# Tuning a nanobody against an SRP54 helical bundle protein

The starting design was a 118-residue nanobody (VHH) for which modelling found no dependable position on the target. That target was a signal recognition particle SRP54 helical bundle domain-containing protein from Candidatus Marsarchaeota, possibly just one domain of it.

Target sequence: MGAVLKSSEFVKEVEQALADVIGSVSASVVVQQALARAERIQSFPEVFEELCNSLFGTSSGVLIKEVTKTIAKKRGIVRANISLKELFDTISQKTL

Starting design: EVQLVESGGGLVQPGGSLTLSCAASGSIISGSIAAWYRQAPGKKRELVAGILSDGLTVYADSVKGRFTISRDNAKNSVYLQMNSLRAEDTAVYYCAVQPLGLGSKDHWGQGTLVTVSS

This is the structural model for those sequences.
Amino acid sequence: MGAVLKSSEFVKEVEQALADVIGSVSASVVVQQALARAERIQSFPEVFEELCNSLFGTSSGVLIKEVTKTIAKKRGIVRANISLKELFDTISQKTL
Amino acid sequence: EVQLVESGGGLVQPGGSLTLSCAASGSIISGSIAAWYRQAPGKKRELVAGILSDGLTVYADSVKGRFTISRDNAKNSVYLQMNSLRAEDTAVYYCAVQPLGLGSKDHWGQGTLVTVSS
Repeated sequence: MGAVLKSSEFVKEVEQALADVIGSVSASVVVQQALARAERIQSFPEVFEELCNSLFGTSSGVLIKEVTKTIAKKRGIVRANISLKELFDTISQKTL
Repeated sequence: EVQLVESGGGLVQPGGSLTLSCAASGSIISGSIAAWYRQAPGKKRELVAGILSDGLTVYADSVKGRFTISRDNAKNSVYLQMNSLRAEDTAVYYCAVQPLGLGSKDHWGQGTLVTVSS
């Protein structure tokens, strides 16, 4: 329950952060496709990044970095160069 | 100026079928994400189905197996085939299209009413 709820909160935060950059229609469709493609919720960050790379090409790095930064800031996580996967792992776990 | 026009709505009995169409006035459908949303009275607008620029599709859990989104780039159109309709599918259905890109804007149609009632 706790890990699943934190994971679903993370997905909603990704969708919101993405919507601020590319609009709500694109954000909803991209996130739902990443969820449908991921076999397990733990795979969502990598699948989301792969989908962004496929759709946005050279712009994907900027997009993923902006999404990651927004969530990290909201969560008070201050680590240089944190990846979206690392952020997911941090948020999905109890205190390290 | 891009305009989206939905058509194909109407009154249908439970278990029936409808095909919704969304025609764009310009060649915006190619290279865009397209989606159908619906809004029932007193409810928030919700995503029903989406189709990515590469052809991959997504569906709301409530419509999986019953609805099919498709796209025809040559006709600048997006479609929603709705089968096995239920009373809870009653809503105004909106076509939305968004070109891929940072800072791009949504385009929305005016909506078409679907009523499922015996």

All structures and binding effects described here were computed, not measured. Residues are numbered sequentially along each chain, without an antibody numbering scheme. Each round mutated the running best and was compared with it.

## Round 1: I33V

With I33V in CDR1, the binder's predicted affinity climbed sharply. The nanobody now took up a definite position, with V33 resting against S26 and V29 on a target helix. Valine keeps the branching of isoleucine but is one carbon smaller, so the likely explanation was a tight space that the longer side chain overfilled. I33V was carried forward.

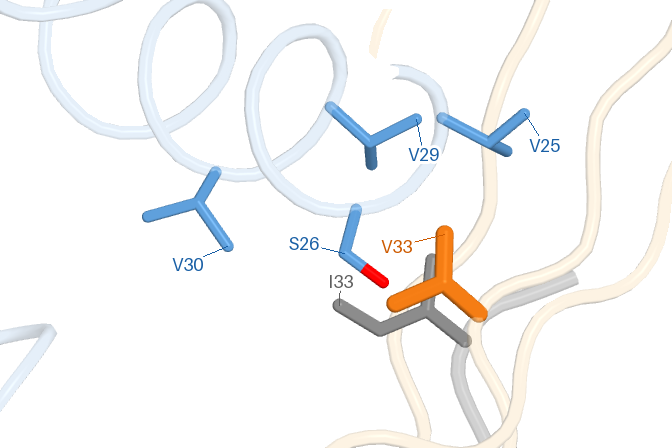
I33V beside target V25, S26, V29 and V30, with the old side chain in gray, the new one in orange and target residues in blue. Throughout, dashed lines are the polar contacts of just the one model drawn; the description keeps to bonds found in a majority of the models.

## Round 2: L52F

The binder bearing L52F in CDR2 was predicted to underperform the running best by a wide margin. Leucine had lain against target V29, Q33 and L55; phenylalanine exchanged Q33 for V30. In the framework, Y37 gained a hydrogen bond to target S28 and L47 met target V29, but binder L100 lost target L55. The rigid ring may have shifted the whole interface. L52 stayed.

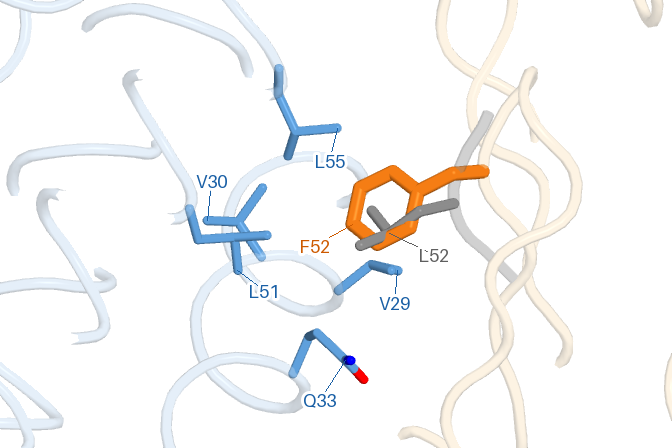
L52F with target V29, V30, Q33, L51 and L55.

## Round 3: A35L

The computed change in binding for A35L in CDR1 was a large decrease. Alanine had only grazed target V25 and V29, and the leucine variant could not be placed reliably. A light contact need not mean spare room, and leucine probably crowded the helix. A35 was kept.

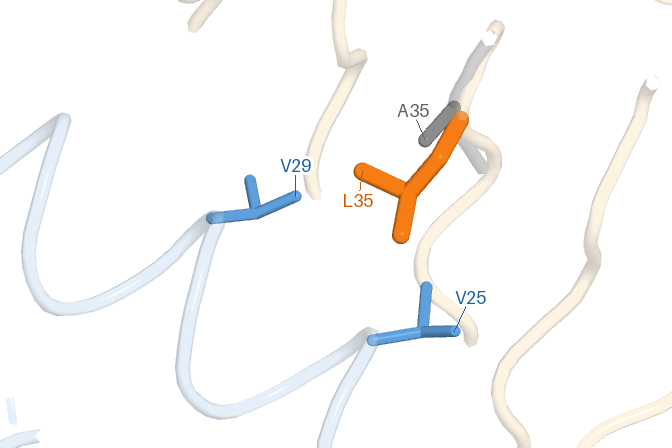
A35L laid onto the earlier design's pose, next to target V25 and V29.

## Round 4: V58K, Q98H, L100I and G101L

For V58K in CDR2 with Q98H, L100I and G101L in CDR3, the modelled consequence for complex formation was a large loss. Binder V58 had leaned on target Q32 and Q33, L100 had covered target L55 and F56, and G101 had skimmed target V21, I22 and F56. Binder Q98 had hydrogen-bonded to the backbone of target I22, V25 and S26, and to the S26 side chain.

The variant had no settled binding position. Histidine might not reproduce the reach and bonding geometry of glutamine's amide, but no single mutation could be blamed. All were dropped.

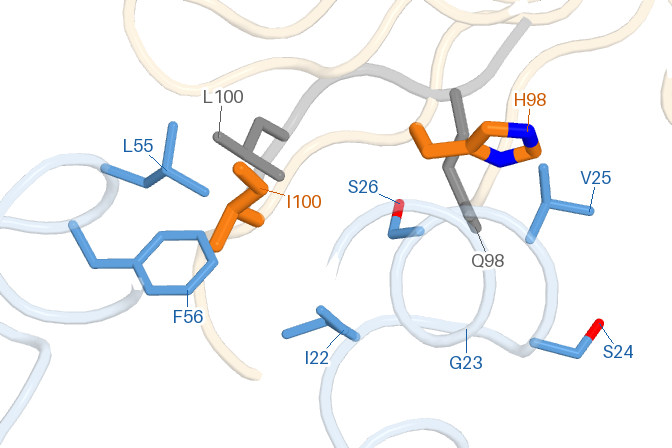
Q98H and L100I with target I22, G23, S24, V25, S26, L55 and F56.

## Round 5: V33Y, I51V, V58F and A96M

V33Y, I51V, V58F and A96M left the nanobody a far weaker predicted binder. Three compact side chains had fitted against the same helix: V33 at target S26 and V29, V58 at target Q32 and Q33, and A96 in CDR3 at target V25. I51 in CDR2 had just brushed target V29. Enlarging the first three together plausibly held the helix away, and no clear docking arrangement emerged. The set was discarded.

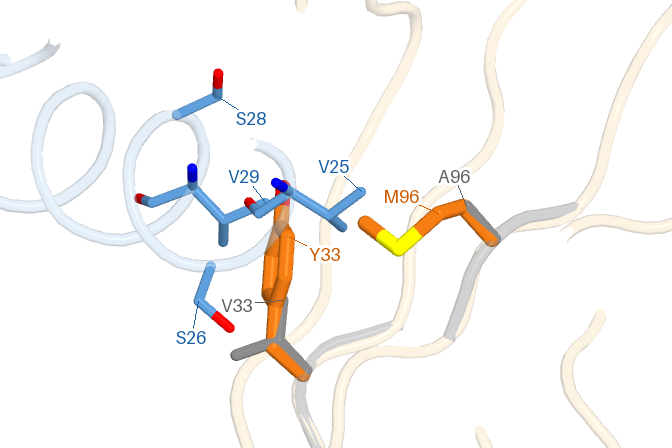
V33Y and A96M laid onto the earlier design's pose, with target V25, S26, S28 and V29.

## Round 6: P99S

When P99S was made in CDR3, predicted affinity fell steeply. Both residues made only glancing contact with target S26, and binder D106 even gained a hydrogen bond to target S24, so the contacts did not explain the result. Proline restricts the backbone and may have helped hold the loop in shape. P99 remained.

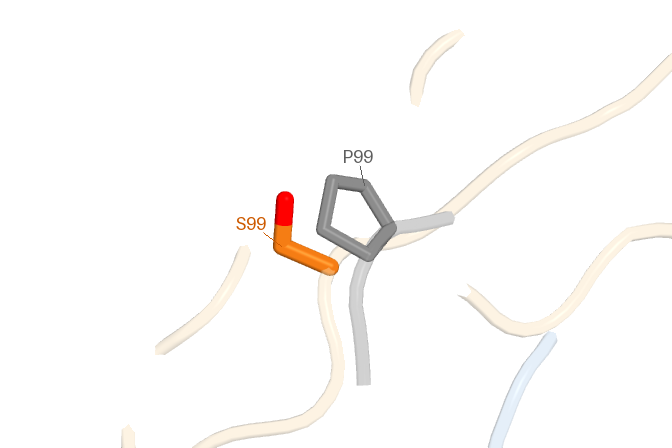
P99S, with no target residue close enough to be drawn.

## Round 7: V33W

The binder bearing V33W fell far short of the running best in the predictions. Valine's fit against target S26 and V29 gave way to an uncertain placement. Tryptophan, isoleucine and, among other mutations, tyrosine had all fared worse here, consistent with a strict size limit. V33 stayed.

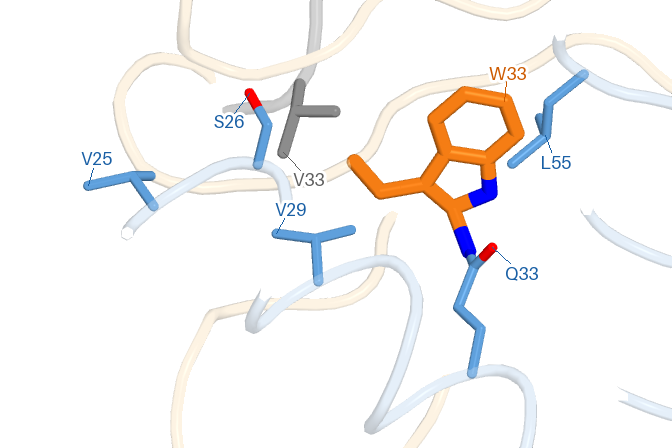
V33W with target V25, S26, V29, Q33 and L55.

## Round 8: G50T, L56E, G101A and S104D

The predicted change in binding for G50T, L56E, G101A and S104D was a steep decrease. In CDR2, G50 had lain just within reach of target V29, and L56 had rested on target Q33. In CDR3, G101 and S104 had lightly met the patch around target I22. The variant found no reliable seat. Added bulk at the glycines or the two new negative charges could have been responsible. None of the four was kept.

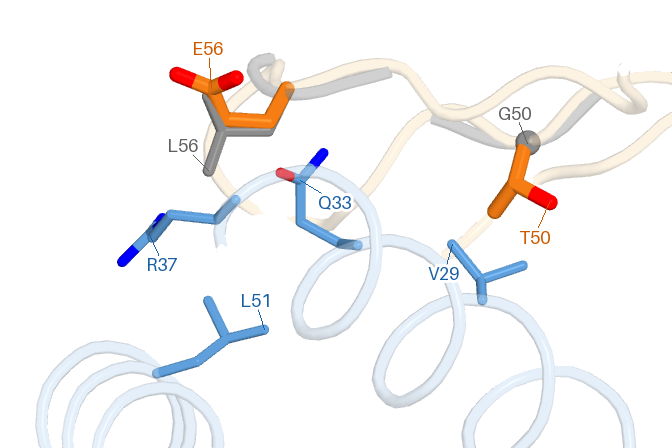
L56E and G50T laid onto the earlier design's pose, with target V29, Q33, R37 and L51.

## Round 9: G50D, D54E, L56V and L100F

G50D, D54E, L56V and L100F brought a large computed loss in complex formation. Binder G50 and D54 had grazed target V29 and L55 respectively, while L56 had met target Q33 and L100 had met target L55 and F56. The variant's position was unresolved. A carboxylate beside the nonpolar target V29 was one plausible cost, though it was not tested alone. The running best stood.

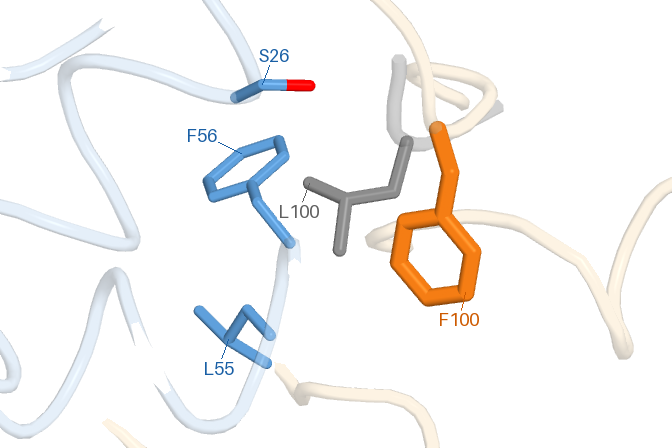
L100F laid onto the earlier design's pose, with target S26, L55 and F56.

## Round 10: A35S

A35S left the nanobody a much weaker binder by prediction. Alanine's light contact with target V25 and V29 was replaced by an ill-defined complex. Serine adds only a hydroxyl, but that group would probably lack a partner beside two valines. Together with A35L, this suggested a need for something both small and nonpolar. Alanine was retained.

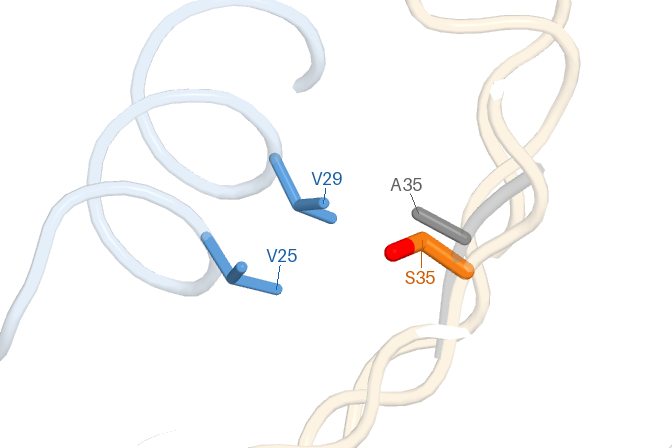
A35S beside target V25 and V29.

## Round 11: V58Q

With V58Q, modelled affinity dropped heavily. Valine had lain against both target Q32 and Q33, whereas glutamine kept only Q32. Polar residues still offer carbon surfaces, and a compact branched side chain apparently suited this pair. The earlier sets containing lysine or phenylalanine here were compatible with that reading. V58 stayed.

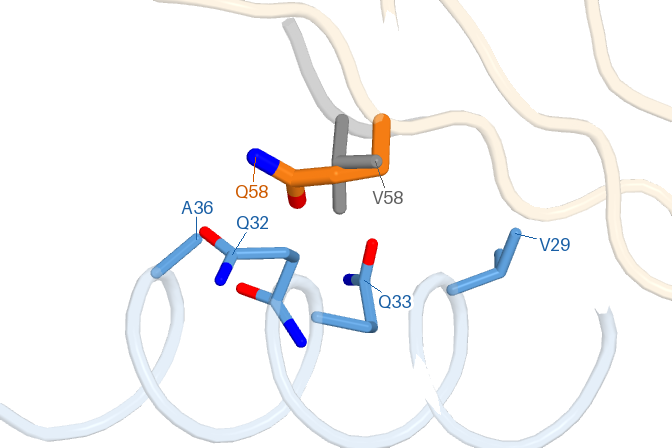
V58Q with target V29, Q32, Q33 and A36.

## Round 12: I51L

The binder bearing I51L in CDR2 was predicted to perform like the running best. Either isomer only brushed target V29, and a new contact between binder L47 and that valine brought no evident benefit. The position seemed peripheral enough to tolerate a conservative swap. The running best kept I51.

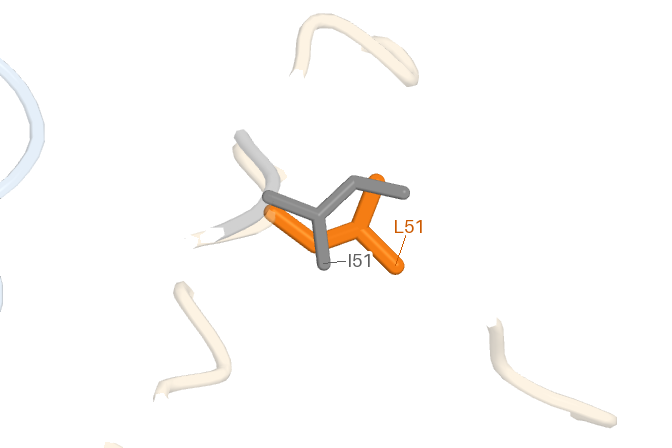
I51L, with no target residue near enough to be shown.

## Round 13: L102F

The computed change in binding for L102F in CDR3 was an increase. Leucine had scarcely reached target V21, I22 and L63. Phenylalanine settled against target V21, F56, S59 and L63, so its broader ring appeared to fill a largely hydrophobic patch that leucine had left underused. L102F joined the running best.

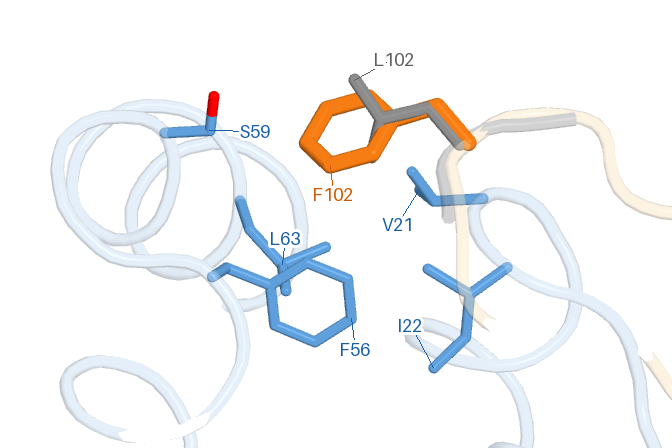
L102F with target V21, I22, F56, S59 and L63.

## Round 14: L100Y

For L100Y, the predicted consequence for complex formation was a large loss. Leucine had spanned target L55 and F56, but tyrosine held only F56. Binder L52 also lost target V30, and binder F102 lost target F56. The larger ring may have disturbed its neighbours, which would also fit the earlier set containing L100F. L100 was kept.

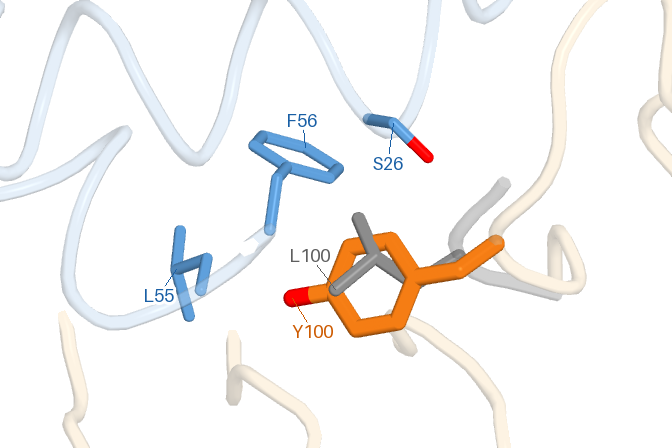
L100Y with target S26, L55 and F56.

## Round 15: A34L, S53T, L56S and D106E

A34L, S53T, L56S and D106E left the nanobody a stronger predicted binder. In CDR2, S56 hydrogen-bonded to target Q33, where leucine had simply rested. In CDR3, the longer E106 kept aspartate's contact with target V25 and added a hydrogen bond to target S24. Binder position 34 had no steady target contact before or after, and position 53 still only grazed target L55.

Elsewhere, binder D54 formed a salt bridge with target R37, L52 reached target L51, and Q98's intermittent hydrogen bond to the backbone of target I22 appeared. Better polar pairing around the hydrophobic centre was a reasonable explanation, but the credit could not be divided. All four were carried forward.

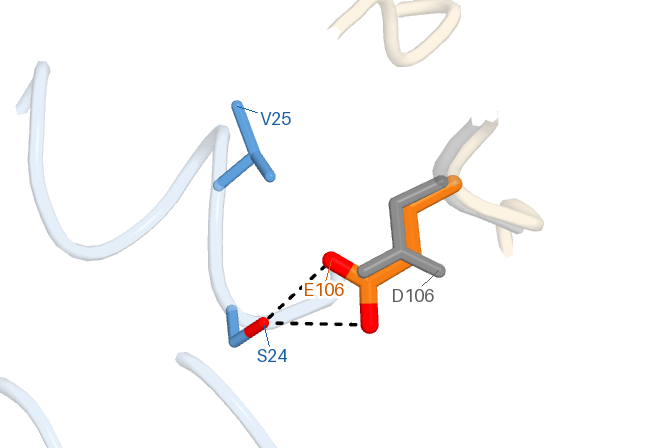
D106E beside target S24 and V25.

## Round 16: G101R

When G101R was made, predicted affinity was essentially preserved. Arginine, like glycine, only skimmed target V21, I22 and F56, perhaps because its side chain could extend into solvent. Binder Q98 and F102 gained packing against target S26 and I22 respectively, while hydrogen bonds from Q98 to target I22 and from E106 to target S24 disappeared. These shifts may have cancelled out. G101 stayed.

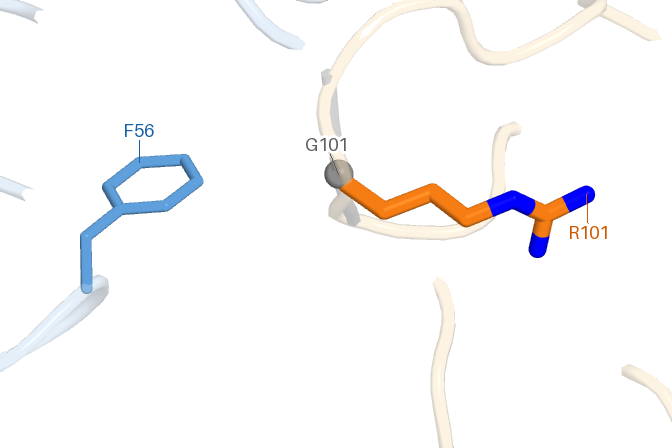
G101R beside target F56.

## Round 17: E106R

The binder bearing E106R greatly underperformed the running best in the modelling. Glutamate had hydrogen-bonded to target S24 and lain against target V25; with arginine, the nanobody could not be positioned with confidence. Both acidic residues had supported a defined complex, so arginine's length or positive charge was the likely problem. E106 was retained.

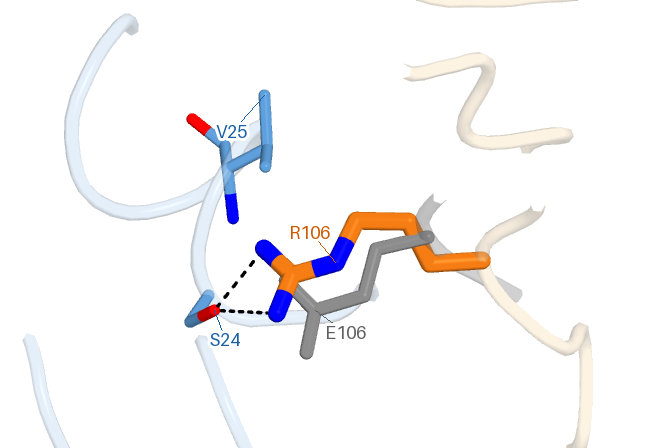
E106R beside target S24 and V25.

## The final design

The best design overall came from round 15 and carried I33V, A34L, S53T, L56S, L102F and D106E. It was predicted to bind far better than the start, with a confidently modelled interface.

Final sequence: EVQLVESGGGLVQPGGSLTLSCAASGSIISGSVLAWYRQAPGKKRELVAGILTDGSTVYADSVKGRFTISRDNAKNSVYLQMNSLRAEDTAVYYCAVQPLGFGSKEHWGQGTLVTVSS

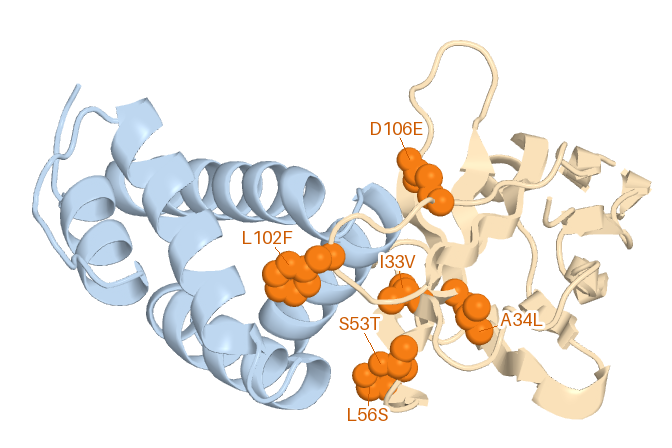
The whole final complex, with the target in pale blue, the binder in pale orange and side chains that differ from the start as orange spheres.

## What this target wants from a binder

The predictions favored compact, nonpolar side chains against the target helix running through V25, V29 and Q33. On the binder, that meant valine at 33 and 58, alanine at 35 and leucine at 52. Binder A96 and framework residues Y37, L47 and W108 completed this surface.

In CDR3, they favored leucine at 100 against target L55 and F56, proline at 99, and phenylalanine at 102 against target V21, F56, S59 and L63.

The favored design also had polar contacts, whose individual contributions were not isolated. Binder Q98 bonded to the target backbone at I22, V25 and S26, and the G103 backbone to that of target V21. Binder S56 and the T57 backbone engaged target Q33, D54 paired with target R37, and E106 reached target S24.

The substitutions to avoid, as predicted from single mutations, were larger residues at binder position 33, leucine or serine at 35, phenylalanine at 52, glutamine at 58, serine at 99, tyrosine at 100 and arginine at 106. Replacing binder G50 or Q98 was suspect, though tested only in combinations, while I51L and G101R made little predicted difference.